# Editing a nanobody against a UPAR/Ly6 domain protein

The starting design is a 119-residue nanobody that meets its target, a UPAR/Ly6 domain-containing protein from Unidentata, with all three CDR loops. Nothing here has been tested at the bench: structures and effects on binding all come from a model.

Target: MQTVLGSFLFFVLLRTGTSLECEVCDSMGTNCTGPMKTCEAGQDTCAIILTENSLAGESIQTVMKQCDYSSVCSSPTTYMNMGQGRHVRTSITCCVGDACKTTSPQIPPAMTPNSKRCPACYSFSVSGCDTVTTECAGEENYCLDMVQKITYGKFVLTVNMKGCATENVCETNEGEAVSGGIHTNIMKVSCTPALLAA

Starting nanobody: QVKLQESGGGLVQPGGSLRLSCASSVPISSLTYMGWYRQAPGKQRELVAGILFIGGKYYADSVKGRFTISRDDAKNTVFLQMNSLTTEDTAVYYCNAGFRRGGYEYEYWGQGTQVTVSS

Predicted starting complex, target first:
């Protein structure tokens, strides 16, 4: 009987040490709700991922909540600049437990120019894209060349993206992702250091 | 609840042009996509053109080069410019929009506008 009580406390401590639960959802806008899910081994944080996207001209916001690895928390913002006012800005806010209820994630602000330039484009053409030169800002120290396949309903699109990017964008692995119900296959990620403007 | 209102249909001669409009009761920047379907008599409804929130466009093969979809976020309106019309373009044209929330997709439809291409 003492063994049963001791086993119960020991079992509870072991479970809490190996079991993280996070809300999982995605939506247009800045908040979403969804079921709590038990994270896989090694996933030691919840993440709230806010994205501001002006690739089509008008700025839109999306949110995703998921289990994640705390290594993403050390580089919590990403910036991409595809020229002509087309940008993607992402914040990752990490939290565990009740702290997630009071976390107030913020879209990363626009940054000031950093004197570097990249060729830039955003195109759905399978033959590639014509580039214009764009000015980089803040920590956008790389020129990105990325190709993605996007599937959503009847939309099956090849997306060419070139422009200024932060280093953590360049660390993106090729492969599949889902955000806001949009299935994305990242087929190419290539970066070179951005050059100072003449 | 999203309401969609089409306008711009009518009678036109072959080779003519029409511009359809679809006004949304909500900001179209809050929608995942907007598009146009058409249904000719005795045929299934088909997607004619669409625009995804990231700017990607879809056109059915039968309308590529002749039809152009565009959006004006300030007016909450999507347009379909239809050029070089043929009698095969005769149909009821429906505006359609999608919204995704919490893993569910919600669809909204307009009431339709008739396009007739005839001599």
């Amino acid at each position: 009987m003492q063994t049963v009580l001791g086993s119960f406390l020991f079992f509870v401590l072991l479970r809490t040490g190996t079991s993280l639960e996070c809300e999982v959802c995605d939506s247009m806008g800045t908040n979403c709700t969804g079921p709590m899910k038990t994270c896989e081994a090694g996933q030691d944080t919840c993440a709230i991922i806010l994205t501001e996207n002006s690739l089509a001209g008008e700025s839109i916001q999306t949110v995703m909540k998921q289990c994640d690895y705390s290594s993403v928390c050390s580089s919590p913002t990403t910036y991409m600049n595809m020229g002509q006012g087309r940008h993607v800005r992402t914040s990752i806010t990490c939290c565990v437990g009740d702290a997630c209820k009071t976390t107030s994630p913020q879209i990363p602000p626009a940054m000031t120019p950093n004197s570097k330039r990249c060729p830039a484009c955003y195109s759905f053409s399978v033959s590639g894209c014509d580039t214009v030169t764009t000015e980089c800002a803040g920590e956008e120290n790389y020129c990105l060349d990325m190709v993605q396949k996007i599937t959503y309903g009847k939309f099956v699109l090849t997306v060419n993206m070139k422009g200024c990017a932060t280093e953590n964008v360049c660390e993106t692995n090729e492969g599949e992702a889902v955000s806001g119900g949009i299935h994305t296959n990242i087929m190419k990620v290539s970066c070179t250091p951005a050059l100072l403007a003449a | 609840q999203v309401k969609l209102q089409e306008s711009g249909g009518g009678l036109v001669q072959p080779g003519g042009s029409l511009r359809l409009s679809c006004a949304s009761s909500v900001p179209i920047s809050s929608l995942t996509y907007m598009g146009w379907y058409r249904q000719a008599p005795g045929k299934q409804r088909e997607l004619v053109a669409g625009i995804l929130f990231i700017g990607g466009k879809y056109y059915a093969d039968s309308v590529k080069g002749r039809f152009t979809i565009s959006r004006d976020d300030a007016k909450n309106t999507v347009f379909l410019q239809m050029n070089s019309l043929t009698t095969e373009d005769t149909a009821v044209y429906y505006c359609n929009a999608g919204f995704r929330r919490g893993g569910y997709e919600y669809e909204y439809w307009g009431q339709g506008t008739q396009v007739t291409v005839s001599s």

Numbering runs sequentially along each chain, without an antibody scheme. The nanobody's T32, Y33, L52 and Y58 gather around the target's Y152 and F155, and its E105 hydrogen-bonds to Y152. Nanobody F53 rests on target M28, I60 and I182, while neighbouring I54 lies against F124 and makes a backbone hydrogen bond to Y122.

Each candidate is compared with the baseline, the best design so far. Edits are always to the nanobody.

## K57→T and E105→D

What comes of shortening K57 in CDR2 and E105 in CDR3?

Prediction: The effect is strongly negative. K57 only grazes the target, but E105 hydrogen-bonds to target Y152, which a shorter aspartate may struggle to reach. No reliable pose emerges to check that idea.

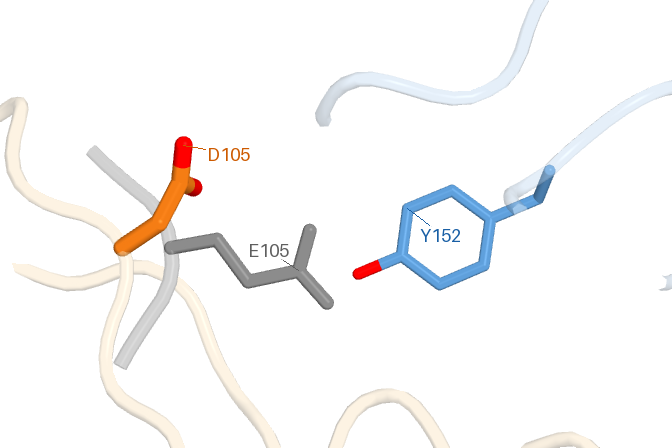
E105→D overlaid on the earlier pose near target Y152, with the old side chain gray, the new one orange and target residues blue. Only one of the repeated predictions is pictured each time, with dashes for its possible hydrogen bonds; the text counts only contacts that most of the models share.

## R101→E and G102→D

How does a pair of acids fare in CDR3?

Prediction: The effect is positive, and both edits enter the baseline. Position 101 stays peripheral. Where G102 hardly met the target, D102 pairs backbones with target D26 and hydrogen-bonds to S27 and T33. Aspartate seems well suited to these hydroxyl-bearing residues, though the charge reversal at 101 may also contribute.

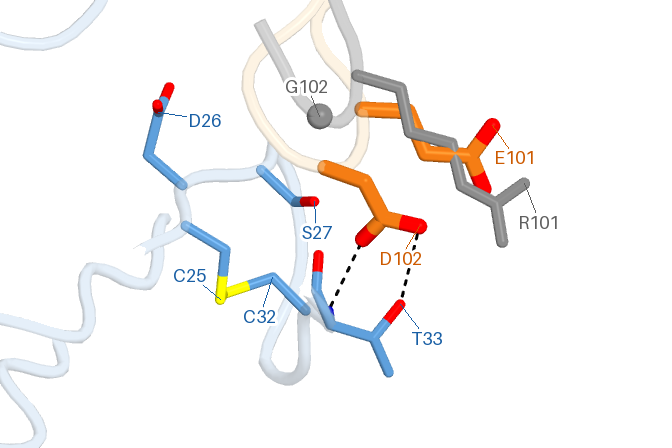
G102→D and R101→E beside target D26, S27 and T33.

## L52→Q and D102→E

What about glutamine at CDR2 position 52 and a longer acid at 102?

Prediction: This pair has a large negative effect. L52 normally nestles against target Y152, F155 and L157, a greasy setting for an amide, and glutamate could overshoot the hydrogen-bond partners of D102. Without a dependable pose, either could be responsible.

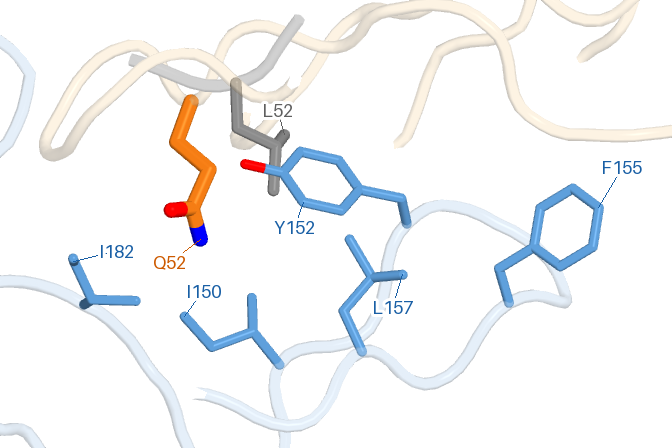
L52→Q among target I150, Y152, F155 and L157.

## K57→T and Y58→L

Does it matter if adjacent CDR2 side chains get smaller?

Prediction: It does, and the effect is sharply negative. T57 remains marginal, and L58 touches target F155 as the tyrosine did. Elsewhere, F53 leaves target M28 and D102 loses a hydrogen bond to S27. The local contacts explain little, although leucine may be a poor substitute for a flat ring.

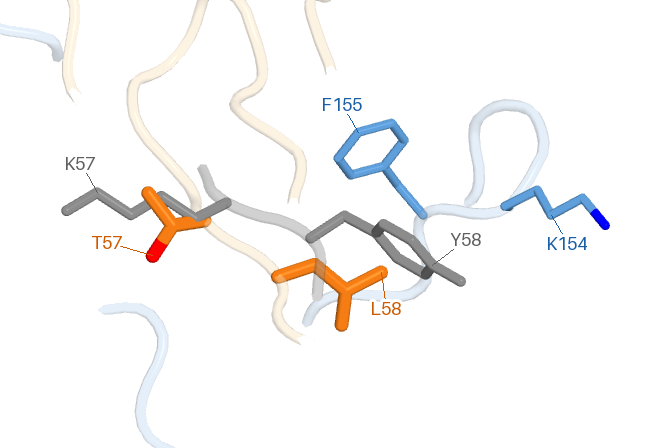
Y58→L and K57→T near target K154 and F155.

## Y33→G and R100→W

What if CDR1 gives up a ring and CDR3 gains one?

Prediction: The result is negative. G33 abandons the packing on target Y152. W100 keeps a backbone link to target M28 and hydrogen-bonds to D26, but cannot reproduce the arginine's salt bridge to that acid. Both losses plausibly count.

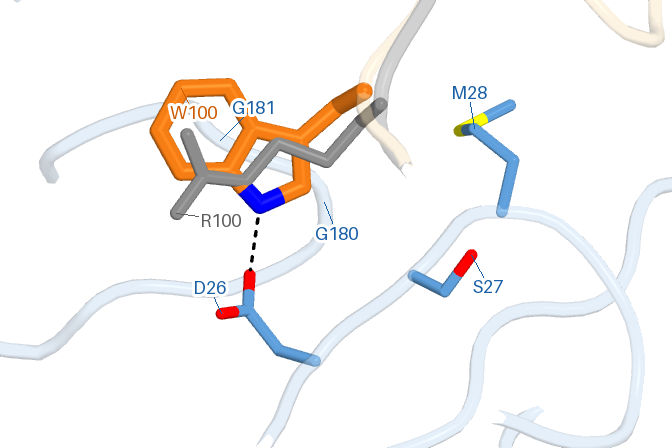
R100→W beside target D26, M28 and G180.

## S30→D and R100→Y

How does tyrosine at 100 do alongside an acid in CDR1?

Prediction: Here too the effect is negative. Position 30 just brushes target M28 before and after. Y100 hydrogen-bonds to target D26 but gives up the salt bridge. That loss is shared with the tryptophan candidate, suggesting that D26 prefers a positively charged partner.

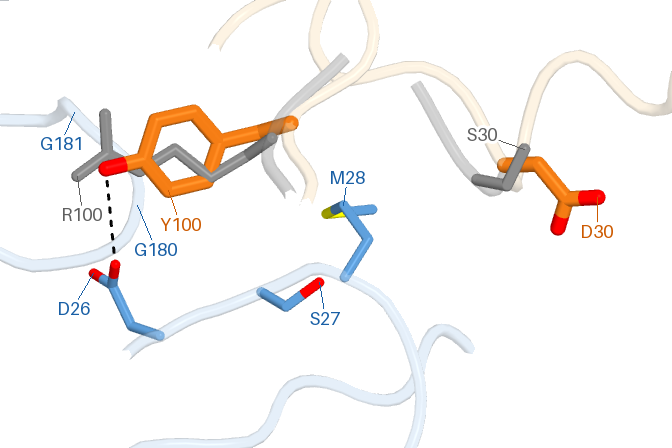
R100→Y and S30→D, with target D26, M28 and G180.

## Y33→V and G103→S

What follows from valine in CDR1 and serine in CDR3?

Prediction: A positive effect, so both edits are carried forward. V33 packs against target F155 as well as Y152, suggesting that a compact hydrophobe is enough here. S103 retains the glycine's backbone pairing with target D26 and adds hydrogen bonds to that residue. Some contacts fade, including R100's hydrogen bond to target G180, and the gain cannot be assigned to one edit.

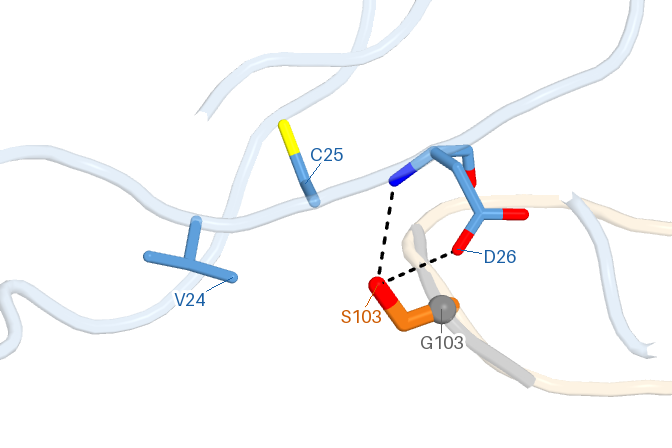
G103→S next to target V24, C25 and D26.

## L31→F and T32→V

What happens with a bulkier, more hydrophobic stretch of CDR1?

Prediction: The effect is heavily negative. Like leucine, F31 scarcely reaches target M28, while V32 finds packing on I182 that the threonine lacked. However, L52 slips off target Y152, Y58 off K154 and F99 off M28. The edits may unsettle the neighbouring loops.

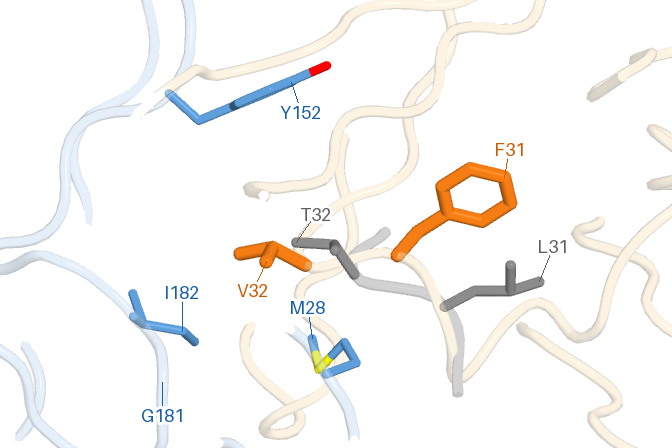
T32→V and L31→F near target M28, Y152 and I182.

## D102→S and S103→Y

How does CDR3 respond to serine at 102 and tyrosine at 103?

Prediction: The effect comes out negative. S102 keeps the backbone pairing with target D26 but loses the bonds to S27. Y103 trades the serine's hydrogen bonds with D26 for packing on target P35, and R100 loses its backbone link to M28. The new packing apparently cannot repay the thinner polar network.

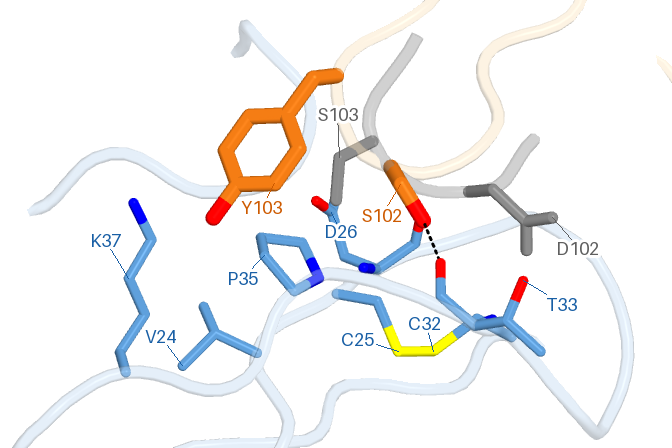
D102→S and S103→Y beside target C25, D26, T33 and P35.

## F53→L and G56→S

What does CDR2 make of leucine at 53 and serine at 56?

Prediction: A large negative effect. The F53 ring spans target M28, I60 and I182, which leucine may cover less well. G56 makes little contact, but glycine could allow a backbone turn that serine resists. The pose is too uncertain to separate these explanations.

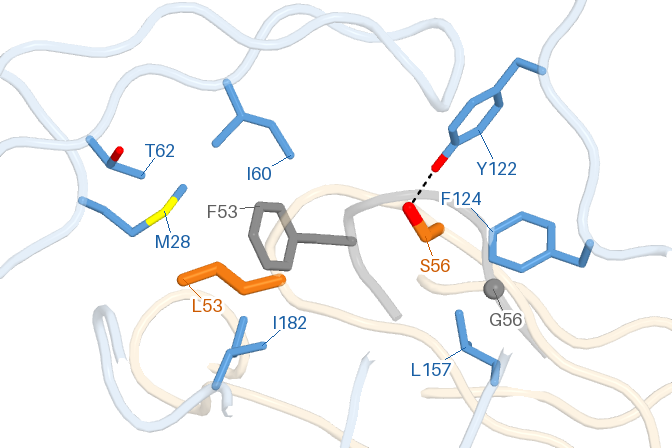
F53→L and G56→S, with target M28, I60, F124 and I182.

## Y58→Q and D102→L

What if position 58 takes an amide and 102 turns hydrophobic?

Prediction: The effect is strongly negative, and the nanobody docks differently. Q58 stays by target K154 and F155, adding hydrogen bonds to the backbone there. L102, whose side chain cannot hydrogen-bond, leaves target D26, S27 and T33 for M80 and M146. Losing the aspartate's anchorage probably outweighs these new contacts.

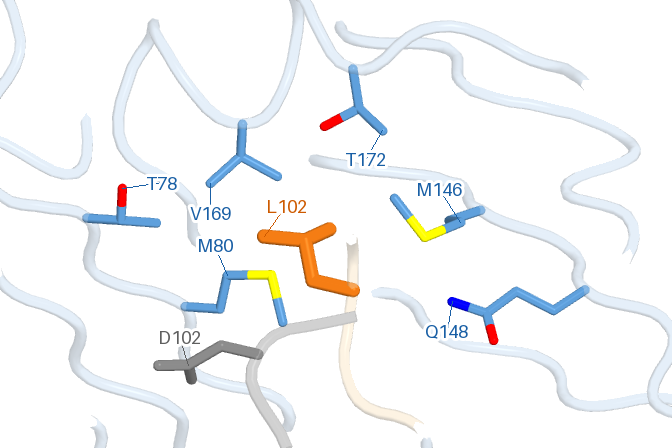
D102→L near target M80 and M146, with the old binder overlaid on the new pose.

## F53→I and S103→R

How do a branched residue at 53 and a long cation at 103 perform?

Prediction: Their combined effect is markedly negative, with a shifted pose. I53 holds target I60 but misses M28 and I182. R103 finds no stable partner, despite having the opposite charge to target D26. The serine's small size may be what lets it fit there.

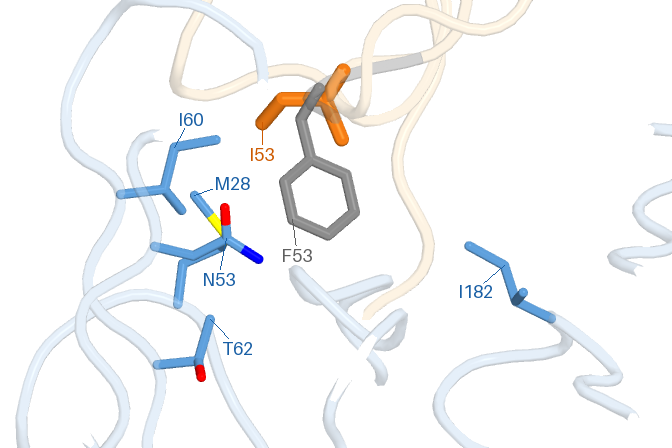
F53→I beside target M28, I60 and I182.

## I51→L and K57→I

What do leucine at 51 and isoleucine at 57 bring to CDR2?

Prediction: The effect is roughly neutral, and the baseline stays. Both positions merely skim target F155 before and after. This fringe seems to tolerate a conservative swap at 51 and the loss of charge at 57.

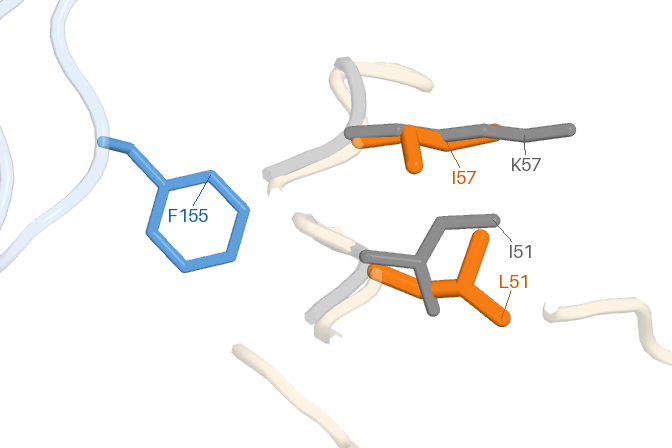
K57→I and I51→L near target F155.

## F99→W and E101→D

What about a larger ring and a shorter acid in CDR3?

Prediction: The effect is deeply negative. W99 loses the phenylalanine's packing on target M28, and both edited residues end up loosely near G180 as the pose shifts. R100 and D102 lose their backbone pairing with the target, so the larger ring may be displacing the loop.

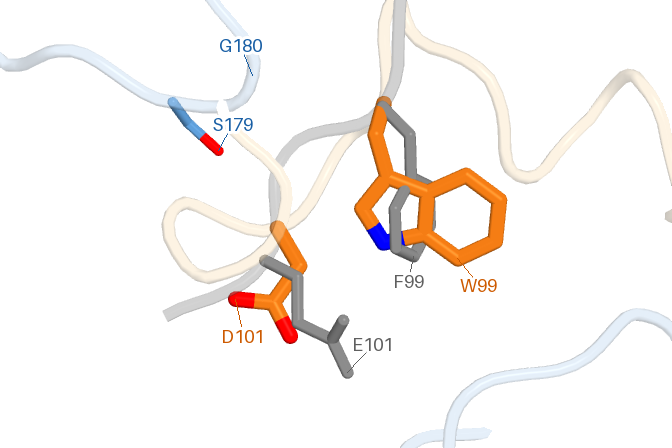
E101→D and F99→W near target S179 and G180, with the old binder overlaid on the new pose.

## L31→G and S103→P

What results from glycine in CDR1 and proline in CDR3?

Prediction: The outcome is strongly negative, with no trustworthy pose. Proline has neither the backbone NH nor the hydroxyl that S103 can offer target D26. L31 hardly touches the target, but removing its side chain could loosen CDR1.

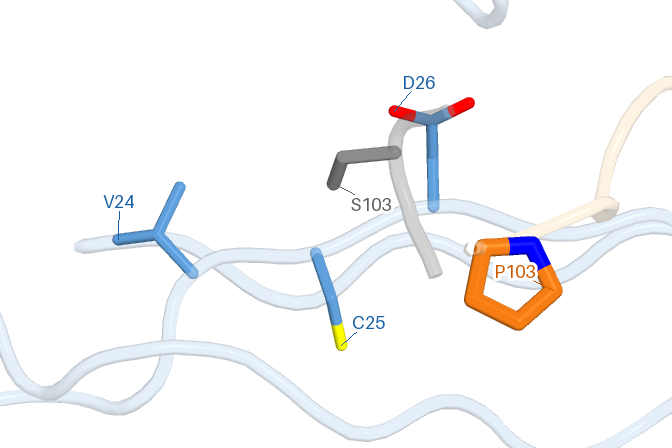
S103→P overlaid on the earlier pose beside target V24, C25 and D26.

## K57→T and G98→K

How does threonine at 57 fare with a lysine near the start of CDR3?

Prediction: The effect is positive, and the baseline takes both edits. T57 remains at the edge of target F155 and L157, while K98 just reaches Y152, where glycine had no steady contact. These light touches do not explain the gain. They do accompany a useful hint: the earlier setbacks involving K57→T may owe more to its partner edits.

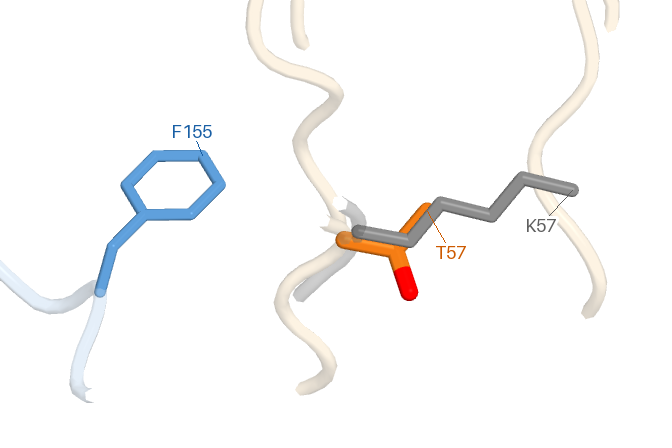
K57→T near target F155.

## S30→A and I54→L

What comes of alanine in CDR1 and an isomer swap in CDR2?

Prediction: A steeply negative effect. A30 gains packing on target I60 that serine lacked, while F53 loses its own contact there. L54 keeps the backbone bond to target Y122 but no longer rests on F124. Isoleucine's branching may matter, or CDR1 may be crowding out F53.

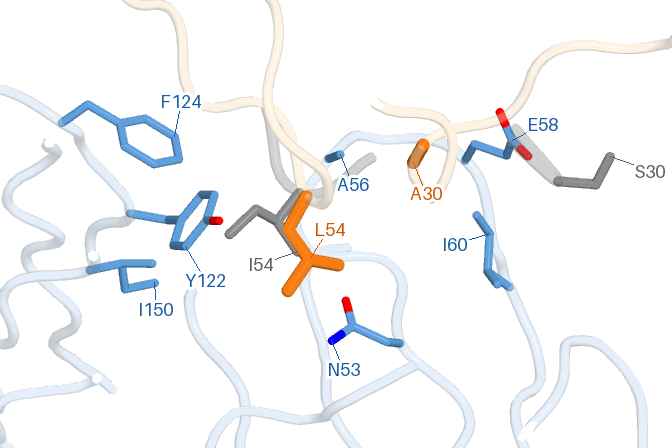
I54→L and S30→A, with target I60, Y122 and F124.

## I51→D and L52→Q

What if neighbouring hydrophobes in CDR2 both become polar?

Prediction: The effect is again strongly negative, and no convincing pose forms. Q52 removes the leucine that packs on target Y152 and F155. I51 has little target contact, so an acid there might instead disturb the nanobody's own packing.

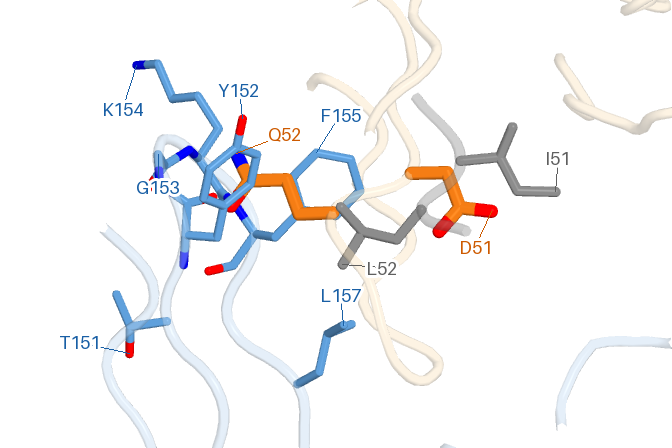
L52→Q and I51→D overlaid on the earlier pose near target Y152, F155 and L157.

## The final design

The best design carries Y33→V, K57→T, G98→K, R101→E, G102→D and G103→S. Its interface is modelled with confidence, and its predicted improvement over the start is large.

Final nanobody: QVKLQESGGGLVQPGGSLRLSCASSVPISSLTVMGWYRQAPGKQRELVAGILFIGGTYYADSVKGRFTISRDDAKNTVFLQMNSLTTEDTAVYYCNAKFREDSYEYEYWGQGTQVTVSS

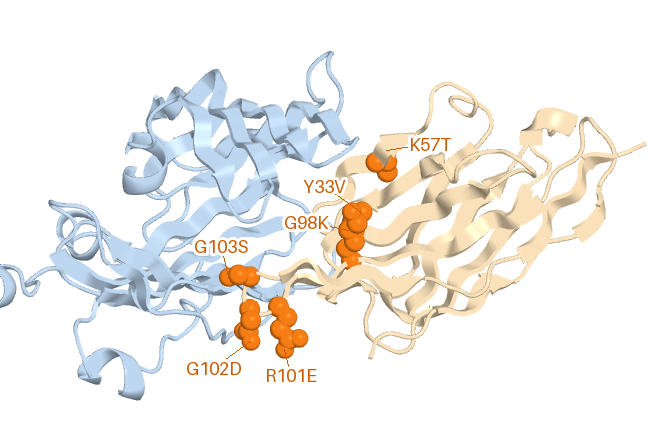
The final complex, with the target pale blue, the binder pale orange and side chains that differ from the start as orange spheres.

## What this target wants

The predictions favor a precise polar fit along target D26, S27, M28 and T33. On the nanobody, that means arginine at 100 for the salt bridge, aspartate at 102 and a small serine at 103, all pairing their backbones with the target. Nearby, F99 covers target M28.

They also favor well-shaped hydrophobic contacts: nanobody V33, L52 and Y58 around target Y152 and F155, F53 on I60, and I54 on F124. The nanobody's E105 supplies a hydrogen bond to Y152, while position 57 appears tolerant.

Because edits come in pairs, individual blame remains an inference. Still, the predictions argue against polar residues at 51 and 52, losing the ring at 53 or 58, enlarging 99, removing the charge at 100, replacing D102, or putting bulk or proline at 103.